Antibody Fv design against a Mucor YCII-related protein

The target was a YCII-related domain-containing protein from Mucor, possibly a single domain of it. Its site combined a helical patch, rich in acidic and hydrophobic side chains, with neighbouring strands.

Target sequence: MTDKHHFMVVLHDYTDSGALDRRLSVRDKHLQGALKAESEGNLLVGGAILDNHESSKMKGSVLLLAAKSIEEIDDMIIQDPYYKAKVWEKWEVYPIKW

Starting Fv: VH: QVQLQESGPGLVKPSETLSLTCTVSGGPLLNAVLQLGWIRQPPGKGLEWIGSIDHKGSTNYNPSLKSRVTISVDTSKNQFSLKMNSMTAADTAVYYCARIRVTTYSFPPPRTSLRVRYWGQGTLVTVSS VL: QSALTQPPSVSGAPGQRVAISCTGSSANIGAGNDVHWYQQLPRTAPKLLIYGNSERASGVPDRFSGSQSGTSASLVITGLQPEDEADYFCQSIESSSGDLVFGTGTKVTVL

In silico complex, binder last:
Amino acid sequence: MTDKHHFMVVLHDYTDSGALDRRLSVRDKHLQGALKAESEGNLLVGGAILDNHESSKMKGSVLLLAAKSIEEIDDMIIQDPYYKAKVWEKWEVYPIKW
Amino acid sequence: QVQLQESGPGLVKPSETLSLTCTVSGGPLLNAVLQLGWIRQPPGKGLEWIGSIDHKGSTNYNPSLKSRVTISVDTSKNQFSLKMNSMTAADTAVYYCARIRVTTYSFPPPRTSLRVRYWGQGTLVTVSS
Amino acid sequence: QSALTQPPSVSGAPGQRVAISCTGSSANIGAGNDVHWYQQLPRTAPKLLIYGNSERASGVPDRFSGSQSGTSASLVITGLQPEDEADYFCQSIESSSGDLVFGTGTKVTVL
Repeated sequence: MTDKHHFMVVLHDYTDSGALDRRLSVRDKHLQGALKAESEGNLLVGGAILDNHESSKMKGSVLLLAAKSIEEIDDMIIQDPYYKAKVWEKWEVYPIKW
Repeated sequence: QVQLQESGPGLVKPSETLSLTCTVSGGPLLNAVLQLGWIRQPPGKGLEWIGSIDHKGSTNYNPSLKSRVTISVDTSKNQFSLKMNSMTAADTAVYYCARIRVTTYSFPPPRTSLRVRYWGQGTLVTVSS
Repeated sequence: QSALTQPPSVSGAPGQRVAISCTGSSANIGAGNDVHWYQQLPRTAPKLLIYGNSERASGVPDRFSGSQSGTSASLVITGLQPEDEADYFCQSIESSSGDLVFGTGTKVTVL
């Protein structure tokens, strides 16, 4: 027993015209953190939320996480390059059973 | 360690404006999971929330005080401020600055939890002629 | 301005159990909003004691416990100690406005 629970997190990007450029500018740094979290067993699945599959404009993120609490997830998000660069504006956290 | 420290005058004349500043050290001033607030306590009495400000600059004020309260943030100085107009003897109190932690539960209906994680030491403000 | 109702005082001898009620309404505690508790020792700032209805803040002894049911919450101190003599305040929010609302405060006296 690990004390950790599973959560689905839905993150929404800012909607201003510069948001996508900011996302692209820090994407490599974000992905480095995501790979580390995956290797530690804390990130199970990660992906981009798209406008639609034809234009494939990125509008947000979906994460499946192992964490002890919503507060731990919030703290992780606040430290992410996507939050710091004003890519992610807001998010919802759903406890799930895996 | 996060610390909050109030500064400002301890004595204010009736009808004048109180101006207090709070300096935050040891952590971020604001982000999506934090708010900043002011709370007061008249001598020997309970706690009264004055108002709060979030990371987007949106303010929320106690309805009984709203007409005379302004809260503002100076990110370059890691400070936030309280201005309260038209002070009277009834406003004599210890004034606390506060850093508030925000938790959002997304299960319908969505709910927000706000708690004061860090309090300043408090500063006594006396309103006297 | 709304407030959560607490008894003005409770007392107990060392080692005894005391309970402090915090009564709200359907617009705050009854809407499922968390209740937090603060301890204020004499001439000091309040400090967080219990958050999220029942979670103890760091360094808080397990003789302090919190619960919530319906429109009310409760703080229980078991094994009462002389250093527990303080004022205790509950706090929640009003759902419609997001306003912070404090309880009226309870003085705990250790006999």

H: and L: mark the antibody's heavy and light chains, each numbered sequentially, and unprefixed residues belong to the target. The helices contributed Ile70, Glu71, Asp74, Asp75, Ile78 and Tyr83, and the strands contributed Glu89 and Trp91 through Tyr94. All structures and binding effects here were computed and would need checking by experiment.

Mutant 1. Predicted affinity following H:N31I, H:Y105Q and H:S106G turned out far lower than for the starting design. In CDR-H1, H:Asn31 had rested against Ile78 and Tyr83. In CDR-H3, H:Tyr105 had covered Ile70, while H:Ser106 had touched Glu92 and Tyr94 and hydrogen-bonded to the Val93 backbone. The mutant could not be placed reliably, and no single mutation could be blamed.

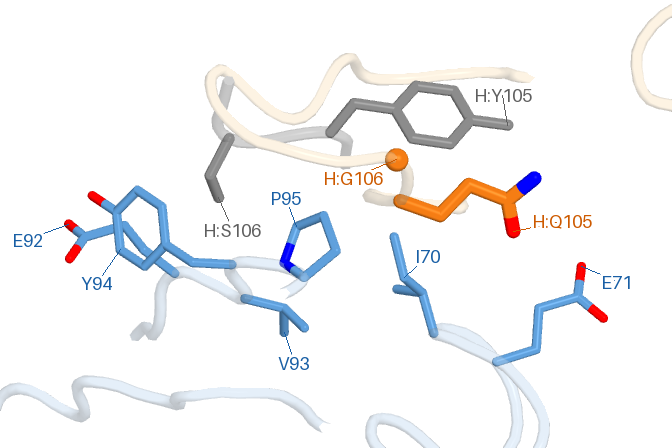
H:S106G and H:Y105Q laid onto the earlier pose near Ile70, Glu92, Val93 and Tyr94, with old side chains gray, new ones orange and target residues blue. Dashes in these pictures mark polar contacts in a single prediction; the discussion ignores those that don't recur across predictions.

Mutant 2. For H:V33M, the computed consequence was much worse binding. H:Val33 of CDR-H1 had nestled among Asp74, Ile78 and Trp91, but methionine gave no dependable pose. Its longer, flexible side chain may have fitted poorly in a space suited to compact, branched valine.

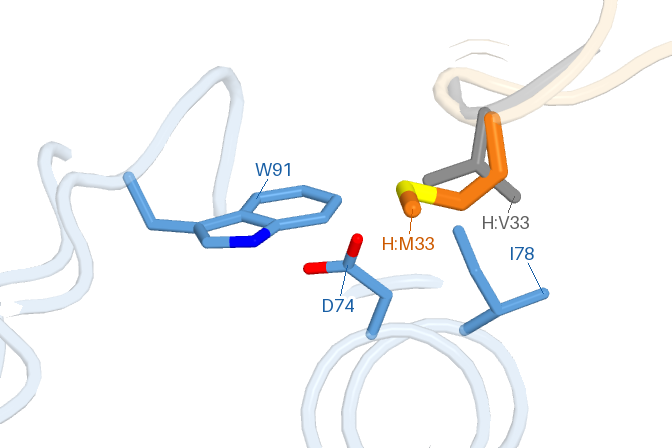
H:V33M laid onto the earlier pose beside Asp74, Ile78 and Trp91.

Mutant 3. The H:N31W mutant was dropped, as it was predicted to bind far worse. Asparagine had lain against Ile78 and Tyr83, whereas tryptophan left the binding mode uncertain. Those neighbours might seem inviting to an aromatic ring, but a small polar residue apparently suited the position or its loop better.

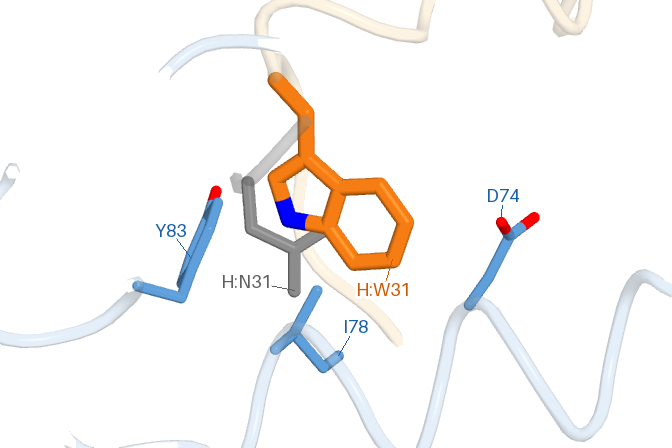
H:N31W with Asp74, Ile78 and Tyr83.

Mutant 4. Due to H:S106T, H:R115Y and L:G98D, the modelled interaction was undermined. The pose shifted, and H:Thr106 traded serine's bond to Val93 for hydrogen bonds with Glu92 and Tyr94. Tyrosine at H:115 in CDR-H3 lost arginine's salt bridge to Glu71, while L:98 in CDR-L3 had no lasting contact before or after. The lost charge pair was a plausible cause, though it was not tested alone.

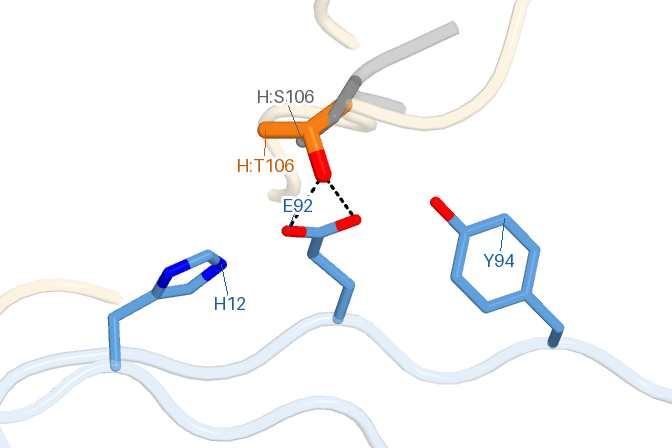
H:S106T with His12, Glu92 and Tyr94, the old binder laid onto the new pose.

Mutant 5. With H:A32H, the predicted complex seemed more loosely bound. Histidine kept alanine's backbone hydrogen bond to Tyr83 and its packing against Tyr83 and Trp91, and added hydrogen bonds to Tyr83 and the Glu89 backbone. However, H:Val33 lost touch with Trp91, and H:Lys56 of CDR-H2 lost its salt bridge to Glu89. Accommodating the ring seemingly cost more than the new bonds returned.

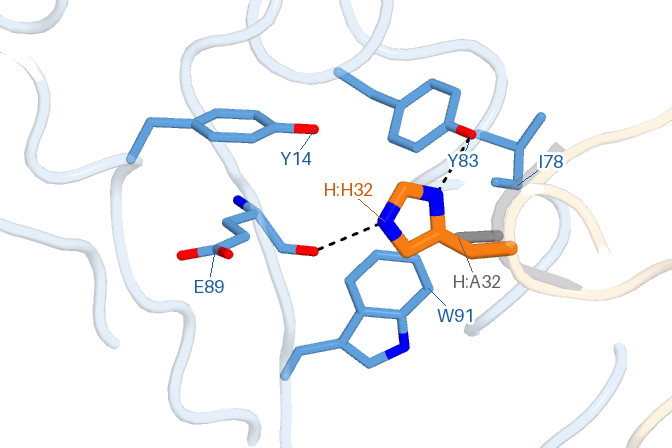
H:A32H among Tyr14, Ile78, Tyr83, Glu89 and Trp91.

Mutant 6. The H:Y105I mutant was expected to bind far more weakly than the best design so far. Tyrosine had lain against Ile70, and isoleucine produced no trustworthy pose. Hydrophobicity alone was apparently insufficient, suggesting that the broad ring or its hydroxyl mattered.

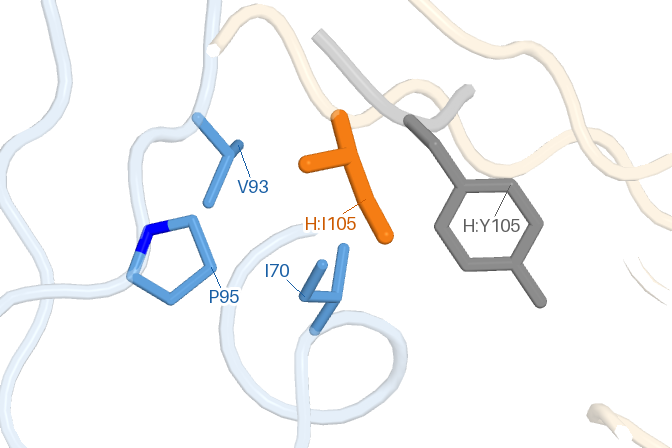
H:Y105I near Ile70, Val93 and Pro95.

Mutant 7. Predicted affinity following H:S106Q turned out higher, making this the best design so far. Glutamine kept the packing against Glu92 and Tyr94 but gave up serine's hydrogen bond to the Val93 backbone. Its longer polar side chain may have lain better along the strand, although the contacts did not establish why it helped.

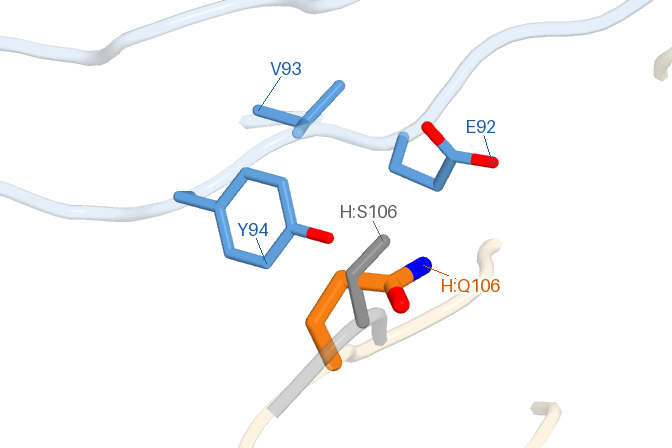
H:S106Q beside Glu92, Val93 and Tyr94.

Mutant 8. For H:F107Y, the computed consequence was that binding roughly held. H:Phe107 of CDR-H3 had leaned on Tyr94, whereas tyrosine made no consistent contact. That packing therefore seemed dispensable, at least with an aromatic replacement. With nothing gained, phenylalanine stayed.

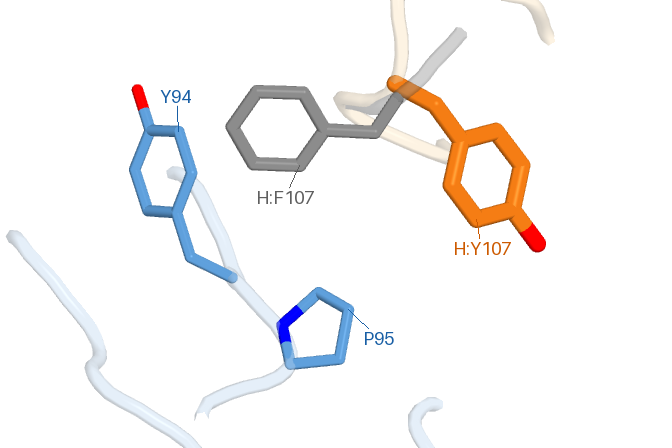
H:F107Y near Tyr94 and Pro95.

Mutant 9. The mutant carrying H:R101K, H:F107M and L:Y51F was dropped, with far worse predicted binding. H:Arg101 of CDR-H3 had formed a salt bridge with Asp75 and a hydrogen bond to the Glu71 backbone. H:Phe107 had met Tyr94, and the framework residue L:Tyr51 had grazed Glu71. No reliable pose emerged. Lysine keeps the charge but lacks arginine's forked hydrogen-bonding group, which may have mattered, though the other mutations could also have contributed.

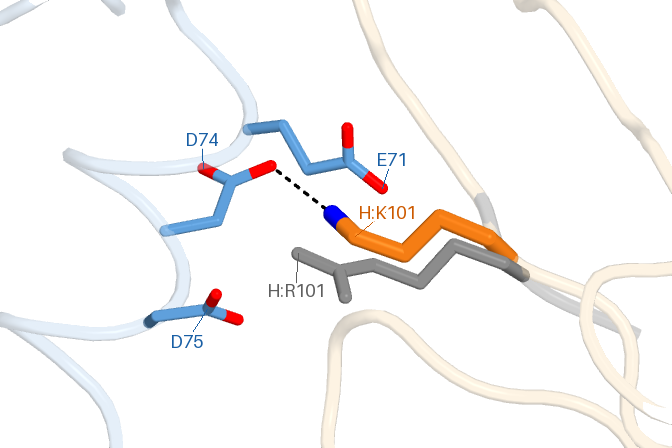
H:R101K with Glu71, Asp74 and Asp75.

Mutant 10. Due to H:T104V, H:F107K and L:Y51P, the modelled interaction was severely undermined. Valine at H:104 in CDR-H3 only brushed Ile70, as threonine had. H:Lys107 lost the contact with Tyr94 and L:Pro51 the faint one with Glu71, while H:Gln106 gained packing against Val93. These small differences hardly explained so large a decline. Proline may have disturbed the framework, but its effect was not isolated.

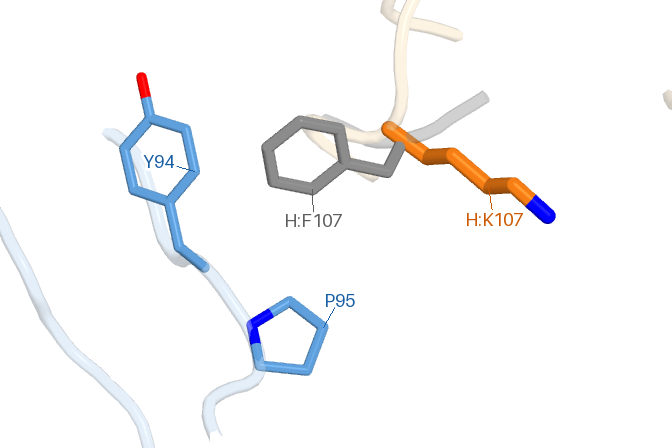
H:F107K near Tyr94 and Pro95.

Mutant 11. With H:K56F, H:V102Y and H:Y105A, the predicted complex seemed far more loosely bound. H:Lys56 had paired with Glu89, H:Val102 of CDR-H3 had skimmed Asp74, and H:Tyr105 had covered Ile70. The mutant had no well-defined pose. Removing a complementary charge, adding bulk and stripping away a ring could each have hurt.

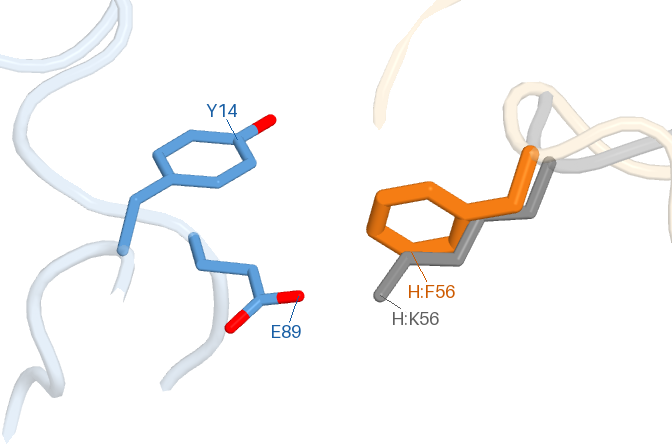
H:K56F with Tyr14 and Glu89.

Mutant 12. The H:R117Q mutant was expected to bind more tightly than the best design so far, and it took that place, carrying H:S106Q with it. Neither arginine nor glutamine at this CDR-H3 position held a contact with the target, so the contacts offered no explanation. Removing the charge may have acted indirectly on the loop's shape.

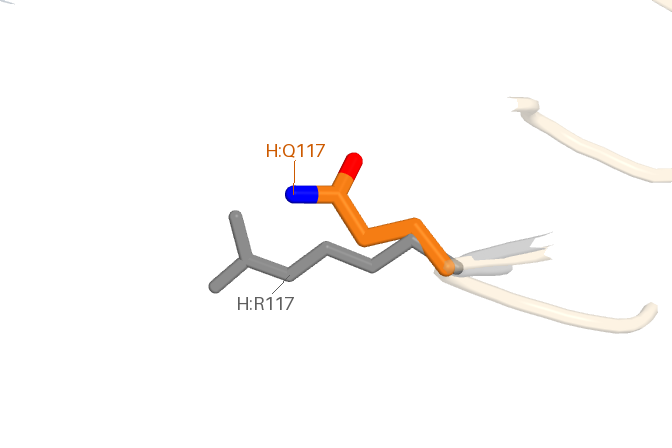
H:R117Q, with no target residue close enough to be drawn.

Mutant 13. Predicted affinity following H:V33A turned out far lower. Valine had engaged Asp74, Ile78 and Trp91, whereas alanine only grazed Ile78. Together with the methionine result, this suggested a close fit that alanine underfilled and a longer side chain could not match.

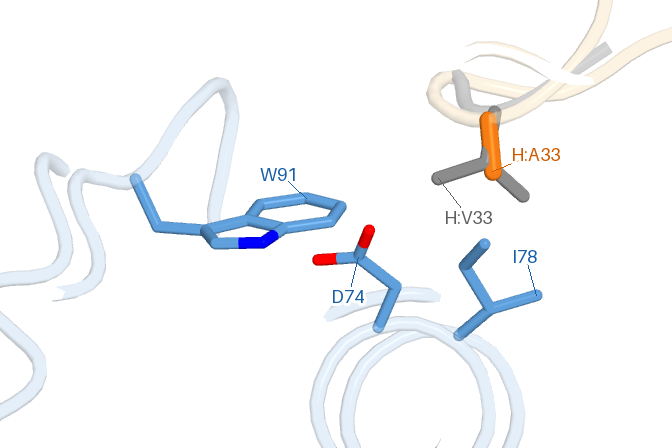
H:V33A beside Asp74, Ile78 and Trp91.

Mutant 14. For H:T112I, H:R115K and L:G98N, the computed consequence was improved binding, and all three were carried forward. H:Lys115 preserved arginine's salt bridge to Glu71, unlike the earlier tyrosine. Neither H:112 in CDR-H3 nor L:98 had a persistent target contact before or after, and H:Thr103 lost a hydrogen bond to Glu71. The contacts did not account for the gain, and no one mutation could be credited.

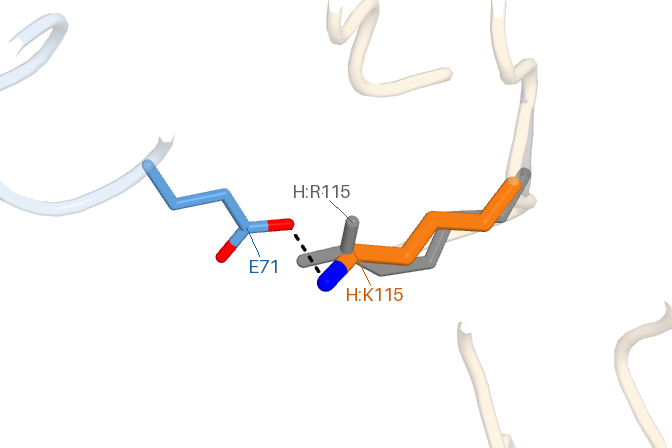
H:R115K with Glu71.

Mutant 15. The H:T103V mutant was dropped, as it was predicted to bind far worse. H:Thr103 of CDR-H3 had packed against Ile70, but valine made no stable contact. The pose moved, and H:Asn31 lost Ile78. Since the two side chains are similar in shape, threonine's hydroxyl may have helped to hold the loop in position.

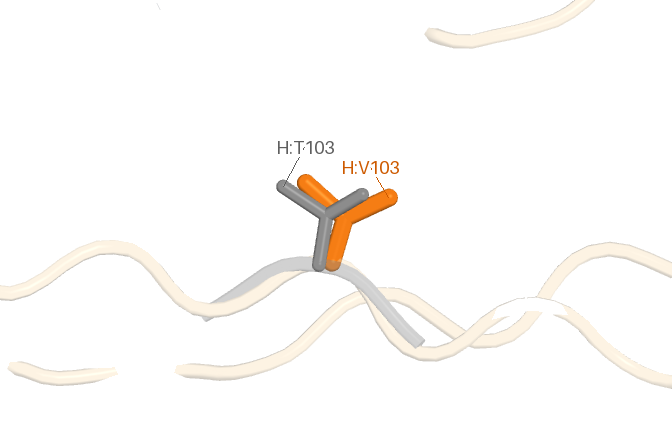
H:T103V with the old binder laid onto the new pose and no target residue close enough to be drawn.

The best design overall was mutant 14, combining H:S106Q, H:T112I, H:R115K, H:R117Q and L:G98N. Its predicted binding was far better than that of the starting design, and its interface was modelled with confidence.

Final Fv: VH: QVQLQESGPGLVKPSETLSLTCTVSGGPLLNAVLQLGWIRQPPGKGLEWIGSIDHKGSTNYNPSLKSRVTISVDTSKNQFSLKMNSMTAADTAVYYCARIRVTTYQFPPPRISLKVQYWGQGTLVTVSS VL: QSALTQPPSVSGAPGQRVAISCTGSSANIGAGNDVHWYQQLPRTAPKLLIYGNSERASGVPDRFSGSQSGTSASLVITGLQPEDEADYFCQSIESSSNDLVFGTGTKVTVL

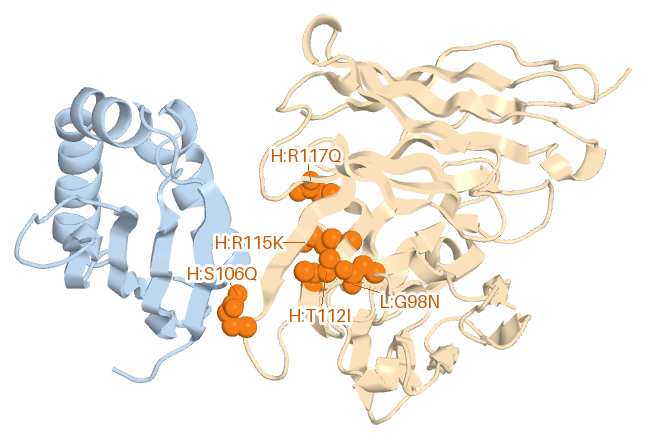
The whole final complex, with the target pale blue, the binder pale orange and side chains that differ from the start as orange spheres.

For this target, the predictions favored a heavy-chain interface with compact CDR-H1 residues against Ile78, Tyr83 and Trp91: asparagine at H:31, alanine at H:32 and valine at H:33. They favored threonine at H:103 and tyrosine at H:105 against Ile70, and glutamine at H:106 along Glu92 and Tyr94. Phenylalanine or tyrosine served about equally at H:107, and glutamine was preferred to arginine at H:117, away from the target. Positive side chains met the acidic residues, with H:Lys56 at Glu89, H:Arg101 at Asp75 and lysine or arginine at H:115 against Glu71, although these positions were only varied alongside others.

The predictions argued against enlarging H:31 through H:33, shrinking H:Val33, or putting purely aliphatic residues at H:103 or H:105. They also warned against adding hydrogen bonds at the expense of existing packing and salt bridges.